# Fitting a minibinder to the helical face of an ArsR regulator

A leucine sits at the heart of this site on a bacterial ArsR family transcriptional regulator, in a hydrophobic helical surface bordered by arginines. A 71-residue minibinder lays its first and third helices across that surface. All structures and binding effects described here are computed predictions, not experimental observations.

Target sequence: MDQELAIEAFAALAQDSRLAIFRLLVREGPGGLPVGEISRQLSIVPSTLSGHLGVLKRARLLKSTRHKREIHYAANLGAMSDLLRFMLEDCCNGRVENCGEIVSLLKSG

Starting binder: SDDIEEMKELLKRLMEKAEKIYEKTGSDSDEMREMMRELREMYENIESPEDAVDLTVKLAEFMKMIAKAAS

Predicted structure:
């Protein structure tokens, strides 16, 4: 995972609704959920949810599949493992400043 | 699943490195000590992939505090 994608992933999770969406889909498992079910369970209106799902998918934190009439989203746990490996490699270079720059994006909403 | 076990191993290694970096800063604030304690407790209580996600986010917050203290 390159640095730009890692920054995007942290930025995607740095918002309460997006973190809630990701946690729900992680709990649901590989089959994921259709958009309407995510909207219902989290009480997020569809227009807002669509924007959040787009951010999470662009960051590679979600996968989408098209089922005939609807789109299903599932969490990409492999991307989380890649993010953790990126953090280990950056911090292993002994430069805590590198980690700080990336993580500071969690607050820059 | 295999994904959660991989995440747990990576999280353990990352927490160990973060703790060493924290010790090198010479900083010893109540906030940082409490956060390190919370991180260890969260790791020991991981039962599901969403627990690992929560720990990842909290660990990222701790790393930010370490980086600020080191600057």
């Amino acid at each position: 995972m390159d640095q730009e994608l890692a920054i995007e992933a942290f930025a995607a999770l740095a918002q309460d609704s997006r973190l809630a969406i990701f946690r729900l889909l992680v709990r649901e498992g590989p089959g994921g959920l259709p958009v309407g079910e995510i909207s219902r369970q989290l009480s997020i209106v569809p227009s807002t949810l669509s924007g959040h799902l787009g951010v999470l998918k662009r960051a590679r934190l979600l996968k989408s599949t098209r089922h005939k009439r609807e789109i299903h989203y599932a969490a990409n746990l492999g991307a989380m493992s890649d993010l953790l490996r990126f953090m280990l490699e950056d911090c292993c270079n002994g430069r805590v400043e590198n980690c700080g720059e990336i993580v500071s994006l969690l607050k820059s909403g | 699943s295999d994904d959660i076990e991989e995440m747990k191993e990576l999280l353990k290694r990352l927490m160990e490195k973060a703790e060493k970096i924290y010790e090198k800063t010479g900083s010893d604030s109540d906030e940082m000590r409490e956060m390190m304690r919370e991180l260890r407790e969260m790791y020991e209580n991981i039962e599901s992939p969403e627990d690992a996600v929560d720990l990842t986010v909290k660990l990222a917050e701790f790393m930010k505090m370490i980086a600020k203290a080191a600057s």

That central leucine is target Leu84, flanked by Met80, Met87 and Leu88. Each variant places mutations in the incumbent, the best binder so far.

## The ends and middle of the hydrophobic face

Predicted binding strength for the Ile21→Trp/Pro49→Trp/Glu61→Tyr variant is lower than for the starting design. On helix 1, position 21 trades target Val96 for Glu97. On helix 3, position 49 keeps target Leu77 but loses Val26, while Tyr61 reaches target Ser108. Binder Thr56 also leaves the central leucine. The large rings may unsettle the fit, though none can be blamed individually.

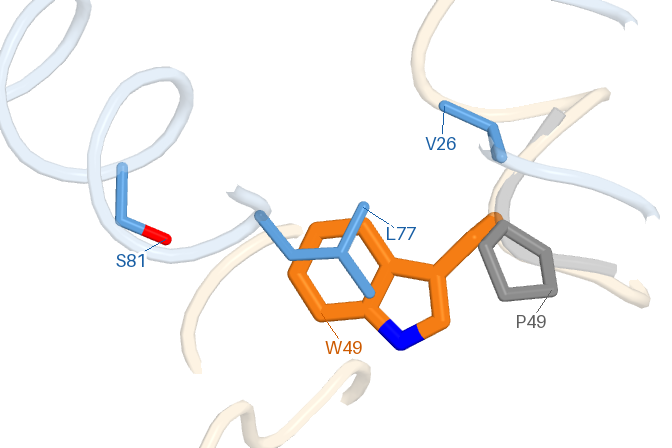
Pro49→Trp, with the old side chain gray, the new one orange, and target Val26, Leu77 and Ser81 blue. Each close-up shows one of several predicted models, with close polar atoms joined by dashes; the text counts only contacts that most of the models share.

Asp3→Leu/Leu10→Arg/Leu14→Glu is worth a look, because it severely impairs predicted binding. In the incumbent, helix 1 sets Asp3 against target Leu77, Leu10 against target Ser81, Leu84 and Arg85, and Leu14 against target Met87 and Leu88. The variant cannot be placed reliably, so its contacts are unknown. Burying charges where leucines cover hydrophobic surface is a likely cost.

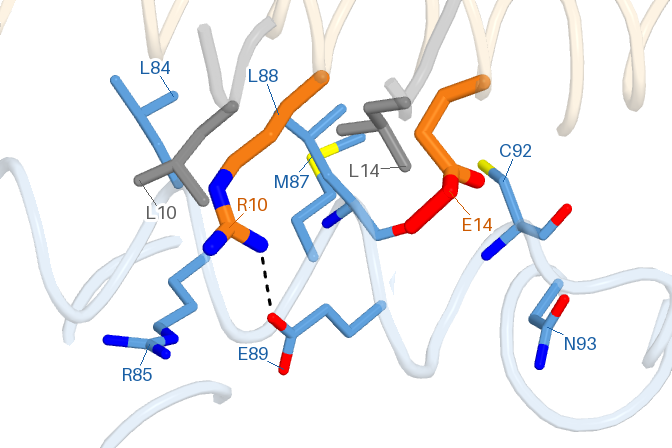
Leu10→Arg/Leu14→Glu beside target residues including Leu84, Arg85, Met87 and Leu88.

Pro49→His/Thr56→His/Ala67→Phe, when placed in the incumbent, shifts modelled binding very unfavorably. These mutations span helix 3, and again no trustworthy arrangement emerges. Binder Thr56 normally rests on target Met80 and Leu84, where a larger polar ring may not fit, but the other mutations could matter as much.

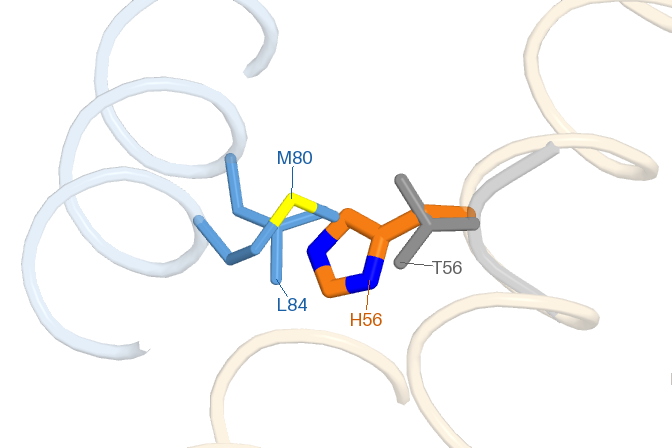
Thr56→His by target Met80 and Leu84, with the variant overlaid on the earlier design's pose.

## The rim near target Leu77 and Val96

Following Asp3→Glu, the complex is predicted to be more stable, and this variant becomes the incumbent. Both side chains meet target Leu77 from the start of helix 1. The contacts do not explain the gain: some even disappear, including the salt bridge from binder Glu50 to target Arg23. Glutamate's longer reach or greater helix propensity may contribute.

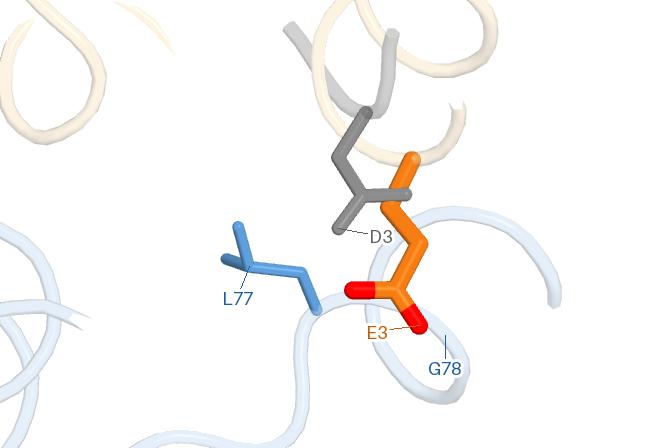
Asp3→Glu next to target Leu77 and Gly78.

Computed binding strength for the Ile21→Gln variant seems lower than for the incumbent. Binder Ile21, late in helix 1, now only grazes target Cys92, whereas glutamine lies against target Arg95 and Val96. Meanwhile, binder Lys17 loses its hydrogen bond to target Asn93, and binder Leu14 leaves target Leu84. The new contacts apparently fail to repay those losses.

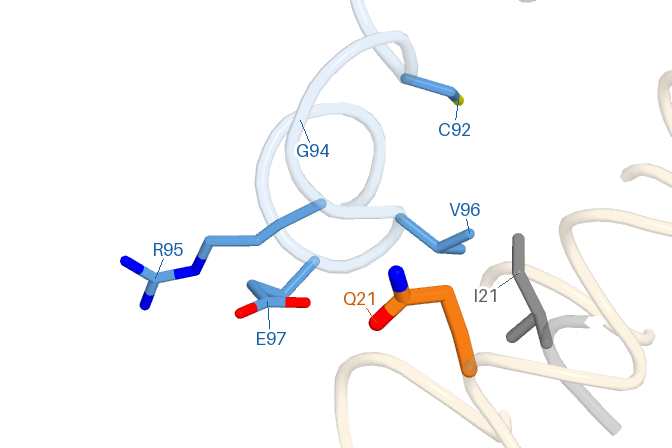
Ile21→Gln near target Cys92, Arg95 and Val96.

Ala67→Val deserves attention because it weakens predicted binding. Near the end of helix 3, the alanine sits against target Cys99, while valine meets target Val103 instead. Valine branches close to the backbone, so it may crowd this spot, and it is generally less suited to helices.

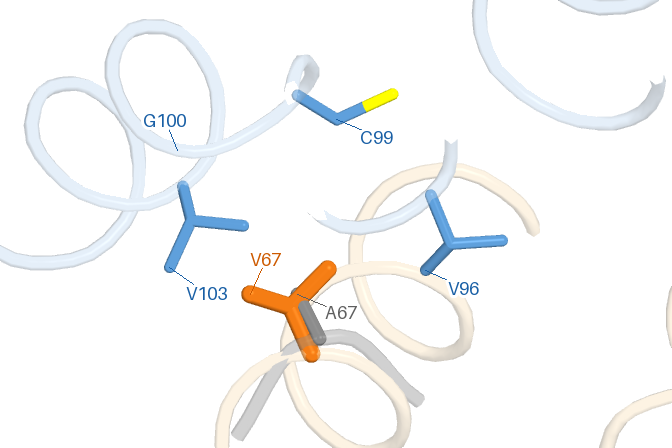
Ala67→Val among target Val96, Cys99, Gly100 and Val103.

## Helix 1 along target Ser81

Met7→Gln, introduced into the incumbent, shifts predicted binding unfavorably. The methionine covers target Leu77, Met80 and Leu84. Glutamine keeps the latter two and forms a hydrogen bond to target Ser81, but gives up Leu77. An amide must shed water to enter a hydrophobic patch, and the new bond probably does not cover that cost.

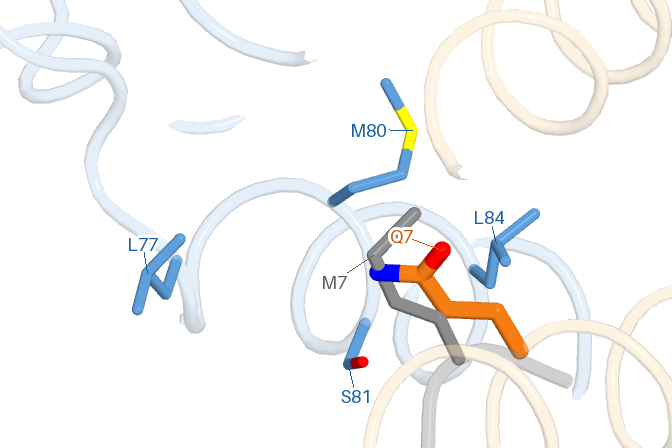
Met7→Gln with target Leu77, Met80, Ser81 and Leu84.

Following Glu6→Leu, the modelled complex is less stable. Either residue touches target Ser81, but only glutamate can form the salt bridge with target Arg85. Binder Glu3 gains a hydrogen bond to that serine without rescuing the variant, which suggests that the charge pair matters.

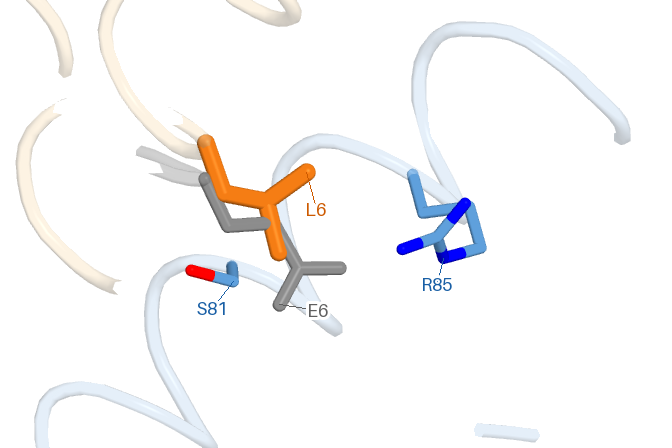
Glu6→Leu opposite target Ser81 and Arg85.

Predicted binding strength for the Met7→Leu variant seems about level with the incumbent's. Leucine retains target Leu77 and Met80 and exchanges Leu84 for Ser81. Set beside the glutamine result, this suggests that hydrophobic character matters more here than exact shape. The incumbent keeps its methionine.

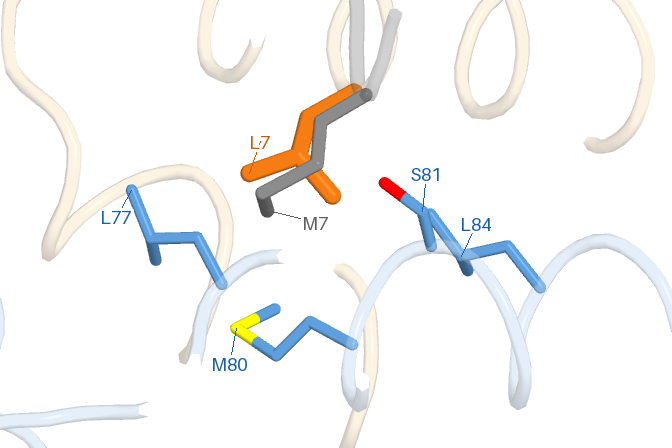
Met7→Leu with target Leu77, Met80, Ser81 and Leu84.

## The middle and start of helix 3

Ala60→Leu merits a look, because it impairs computed binding. The alanine touches target Phe10, and leucine adds target Met87, yet binder Asp54 stops resting against target Arg23. The added bulk may change how the helix sits, even though its chemistry matches the surroundings.

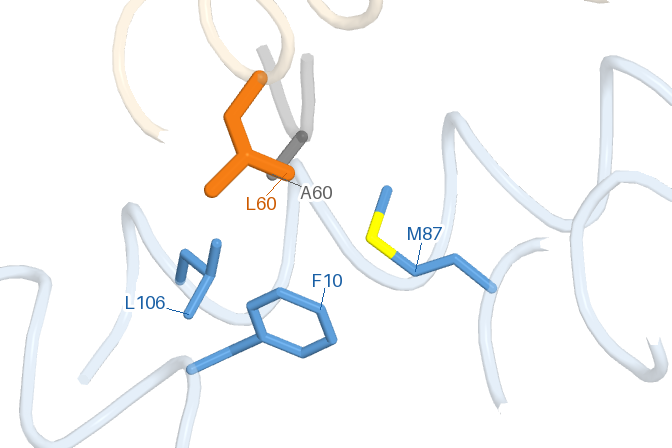
Ala60→Leu facing target Phe10, Met87 and Leu106.

Leu11→Ser/Met32→Leu/Val57→Leu, when placed in the incumbent, shifts predicted binding favorably, and all three mutations are carried forward. Binder Val57 only brushes target Leu19, whereas Leu57 settles against target Met80 and Leu106. On helix 1, Ser11 largely relinquishes target Leu84, and position 32 on helix 2 makes no lasting target contact in either form. Binder Val53 also gains target Met80, and binder Ala60 gains target Met87. Better hydrophobic filling by Leu57 is plausible, but no variant isolates it.

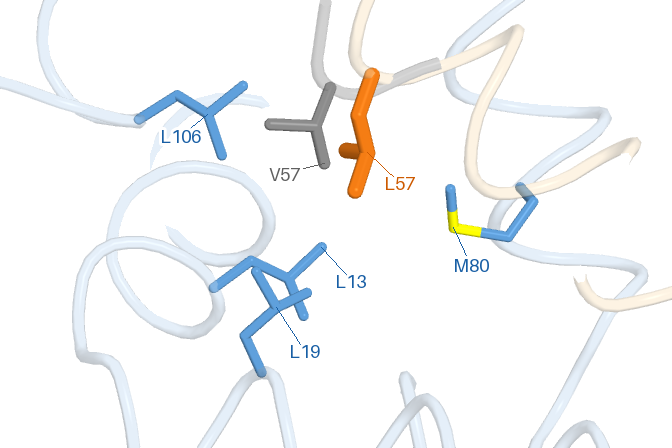
Val57→Leu amid target Leu13, Leu19, Met80 and Leu106.

Following Pro49→Glu, the complex is expected to be much less stable. The proline only skims target Val26 and Leu77, while glutamate lies against Leu77. Farther along, binder Ala60 and Met63 lose target Val103 and Cys99, respectively. Proline often suits a helix's first turn, so it may help position helix 3, a reading consistent with the tryptophan and histidine variants.

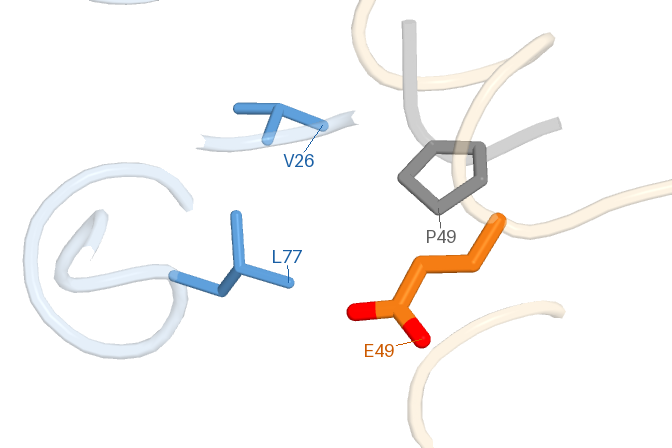
Pro49→Glu beside target Val26 and Leu77.

## The cysteine region and the polar edges

Modelled binding strength for the Leu10→Ile/Lys17→Gln/Met63→Arg variant is far lower than for the incumbent. Binder position 10 loses target Ser81. Position 17 exchanges its packing against target Leu88 and Cys92, and its hydrogen bond to Asn93, for a bond to the Leu88 backbone. Position 63 keeps target Cys92 but leaves Cys99 and bonds to the Met87 backbone. A charge in this largely nonpolar region may be costly, although the three effects cannot be separated.

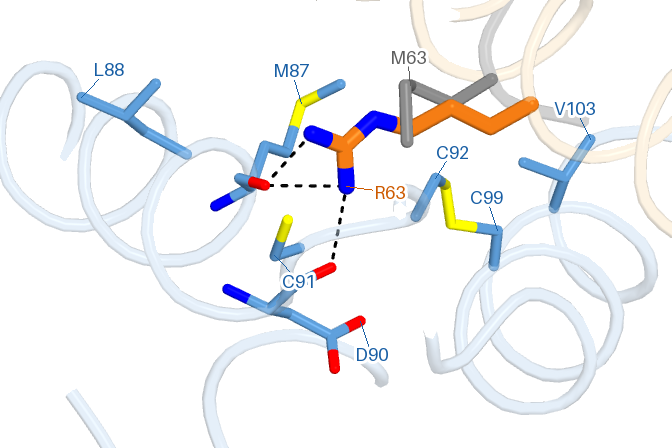
Met63→Arg with target residues including Met87, Cys92 and Cys99.

Ala67→Gly is worth examining, because it hardly moves predicted binding. In this incumbent the alanine rests on target Val96, which glycine scarcely reaches. That contact seems dispensable, and the position appears to tolerate shrinking better than the earlier enlargement to valine. Alanine stays.

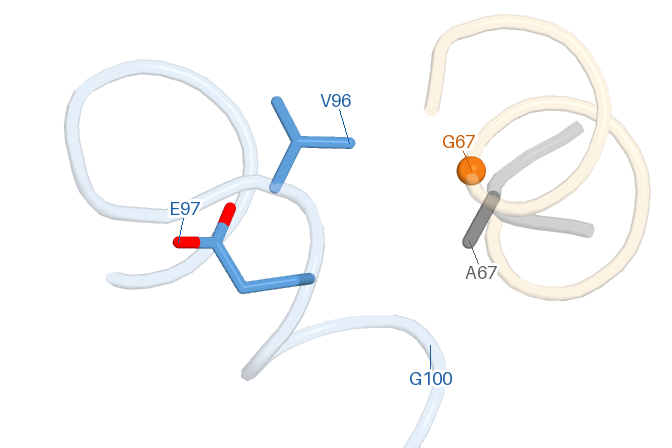
Ala67→Gly near target Val96, Glu97 and Gly100.

Arg13→Gln/Glu50→Asp/Ala67→Pro, put into the incumbent, shifts computed binding sharply for the worse. Binder position 13 still touches target Leu88. Binder Asp50 preserves the salt bridge to target Arg27 and adds one to Arg23, while binder Pro67 loses target Val96. Proline late in a helix disrupts backbone hydrogen bonding, making it a reasonable suspect, though it is not tested alone.

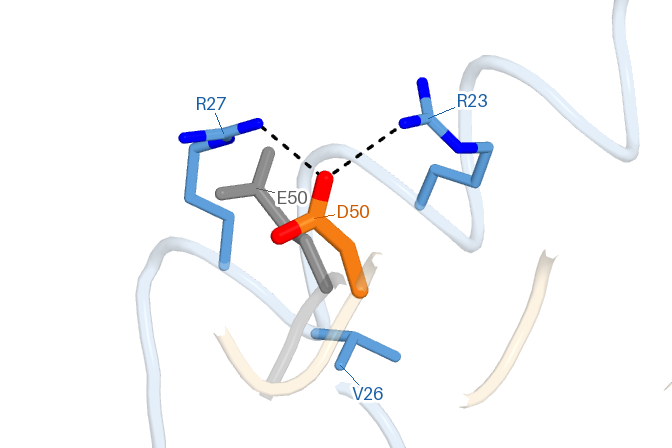
Glu50→Asp facing target Arg23, Val26 and Arg27.

Following Glu6→Asp/Ser11→Ala/Lys64→Asn, the predicted complex is less stable. Binder Asp6 keeps the negative charge but loses the salt bridge to target Arg85. Position 11 remains at the fringe of target Leu84, and position 64 retains target Val103 and Ser104 while adding Gly100. Aspartate may simply be too short, which would agree with Glu6→Leu, but the accompanying mutations may also contribute.

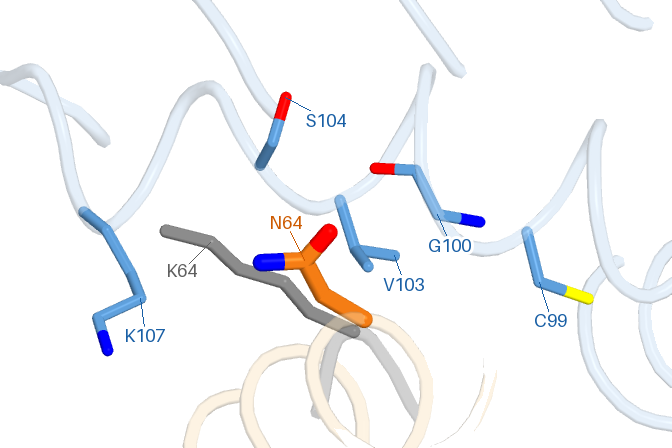
Lys64→Asn alongside target Gly100, Val103 and Ser104.

## The whole interface

The best design carries Asp3→Glu/Leu11→Ser/Met32→Leu/Val57→Leu. It is predicted to bind far better than the starting design, and its interface is modelled with confidence.

Final binder: SDEIEEMKELSKRLMEKAEKIYEKTGSDSDELREMMRELREMYENIESPEDAVDLTLKLAEFMKMIAKAAS

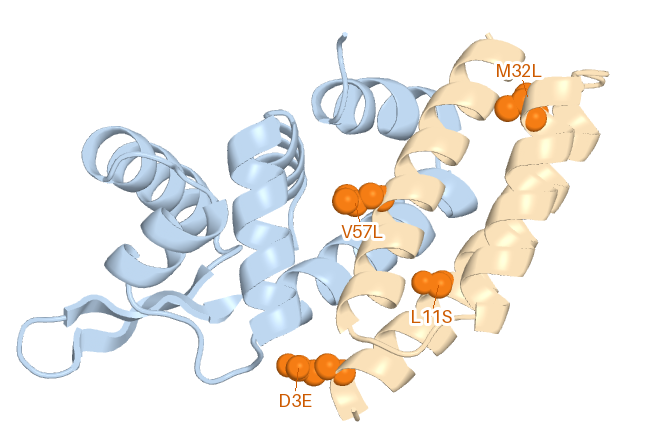
The final complex, with the target pale blue, the binder pale orange, and side chains that differ from the start as orange spheres.

The predictions favor a hydrophobic cover over target Met80, Leu84, Met87 and Leu88. Binder helix 1 supplies methionine or leucine at position 7, together with Leu10 and Leu14. Helix 3 supplies Val53, a compact Thr56, Leu57 and a small Ala60. Binder Ile21 and Met63 extend the cover toward target Cys92, Val96 and Cys99.

At the edges, the favored binder has glutamate at position 3, Glu6 reaching target Arg85, Glu50 and Asp54 pairing with target Arg27 and Arg23, and Lys17 bonding to target Asn93. Its third helix keeps Pro49 at the start and alanine or glycine at position 67.

The predictions argue against a polar residue at binder position 7, extra bulk at 60 or 67, and replacing Glu6 or Pro49. Less directly, because the mutations come in groups, they also discourage charges in the hydrophobic center, large aromatic rings at the rim, and proline late in helix 3.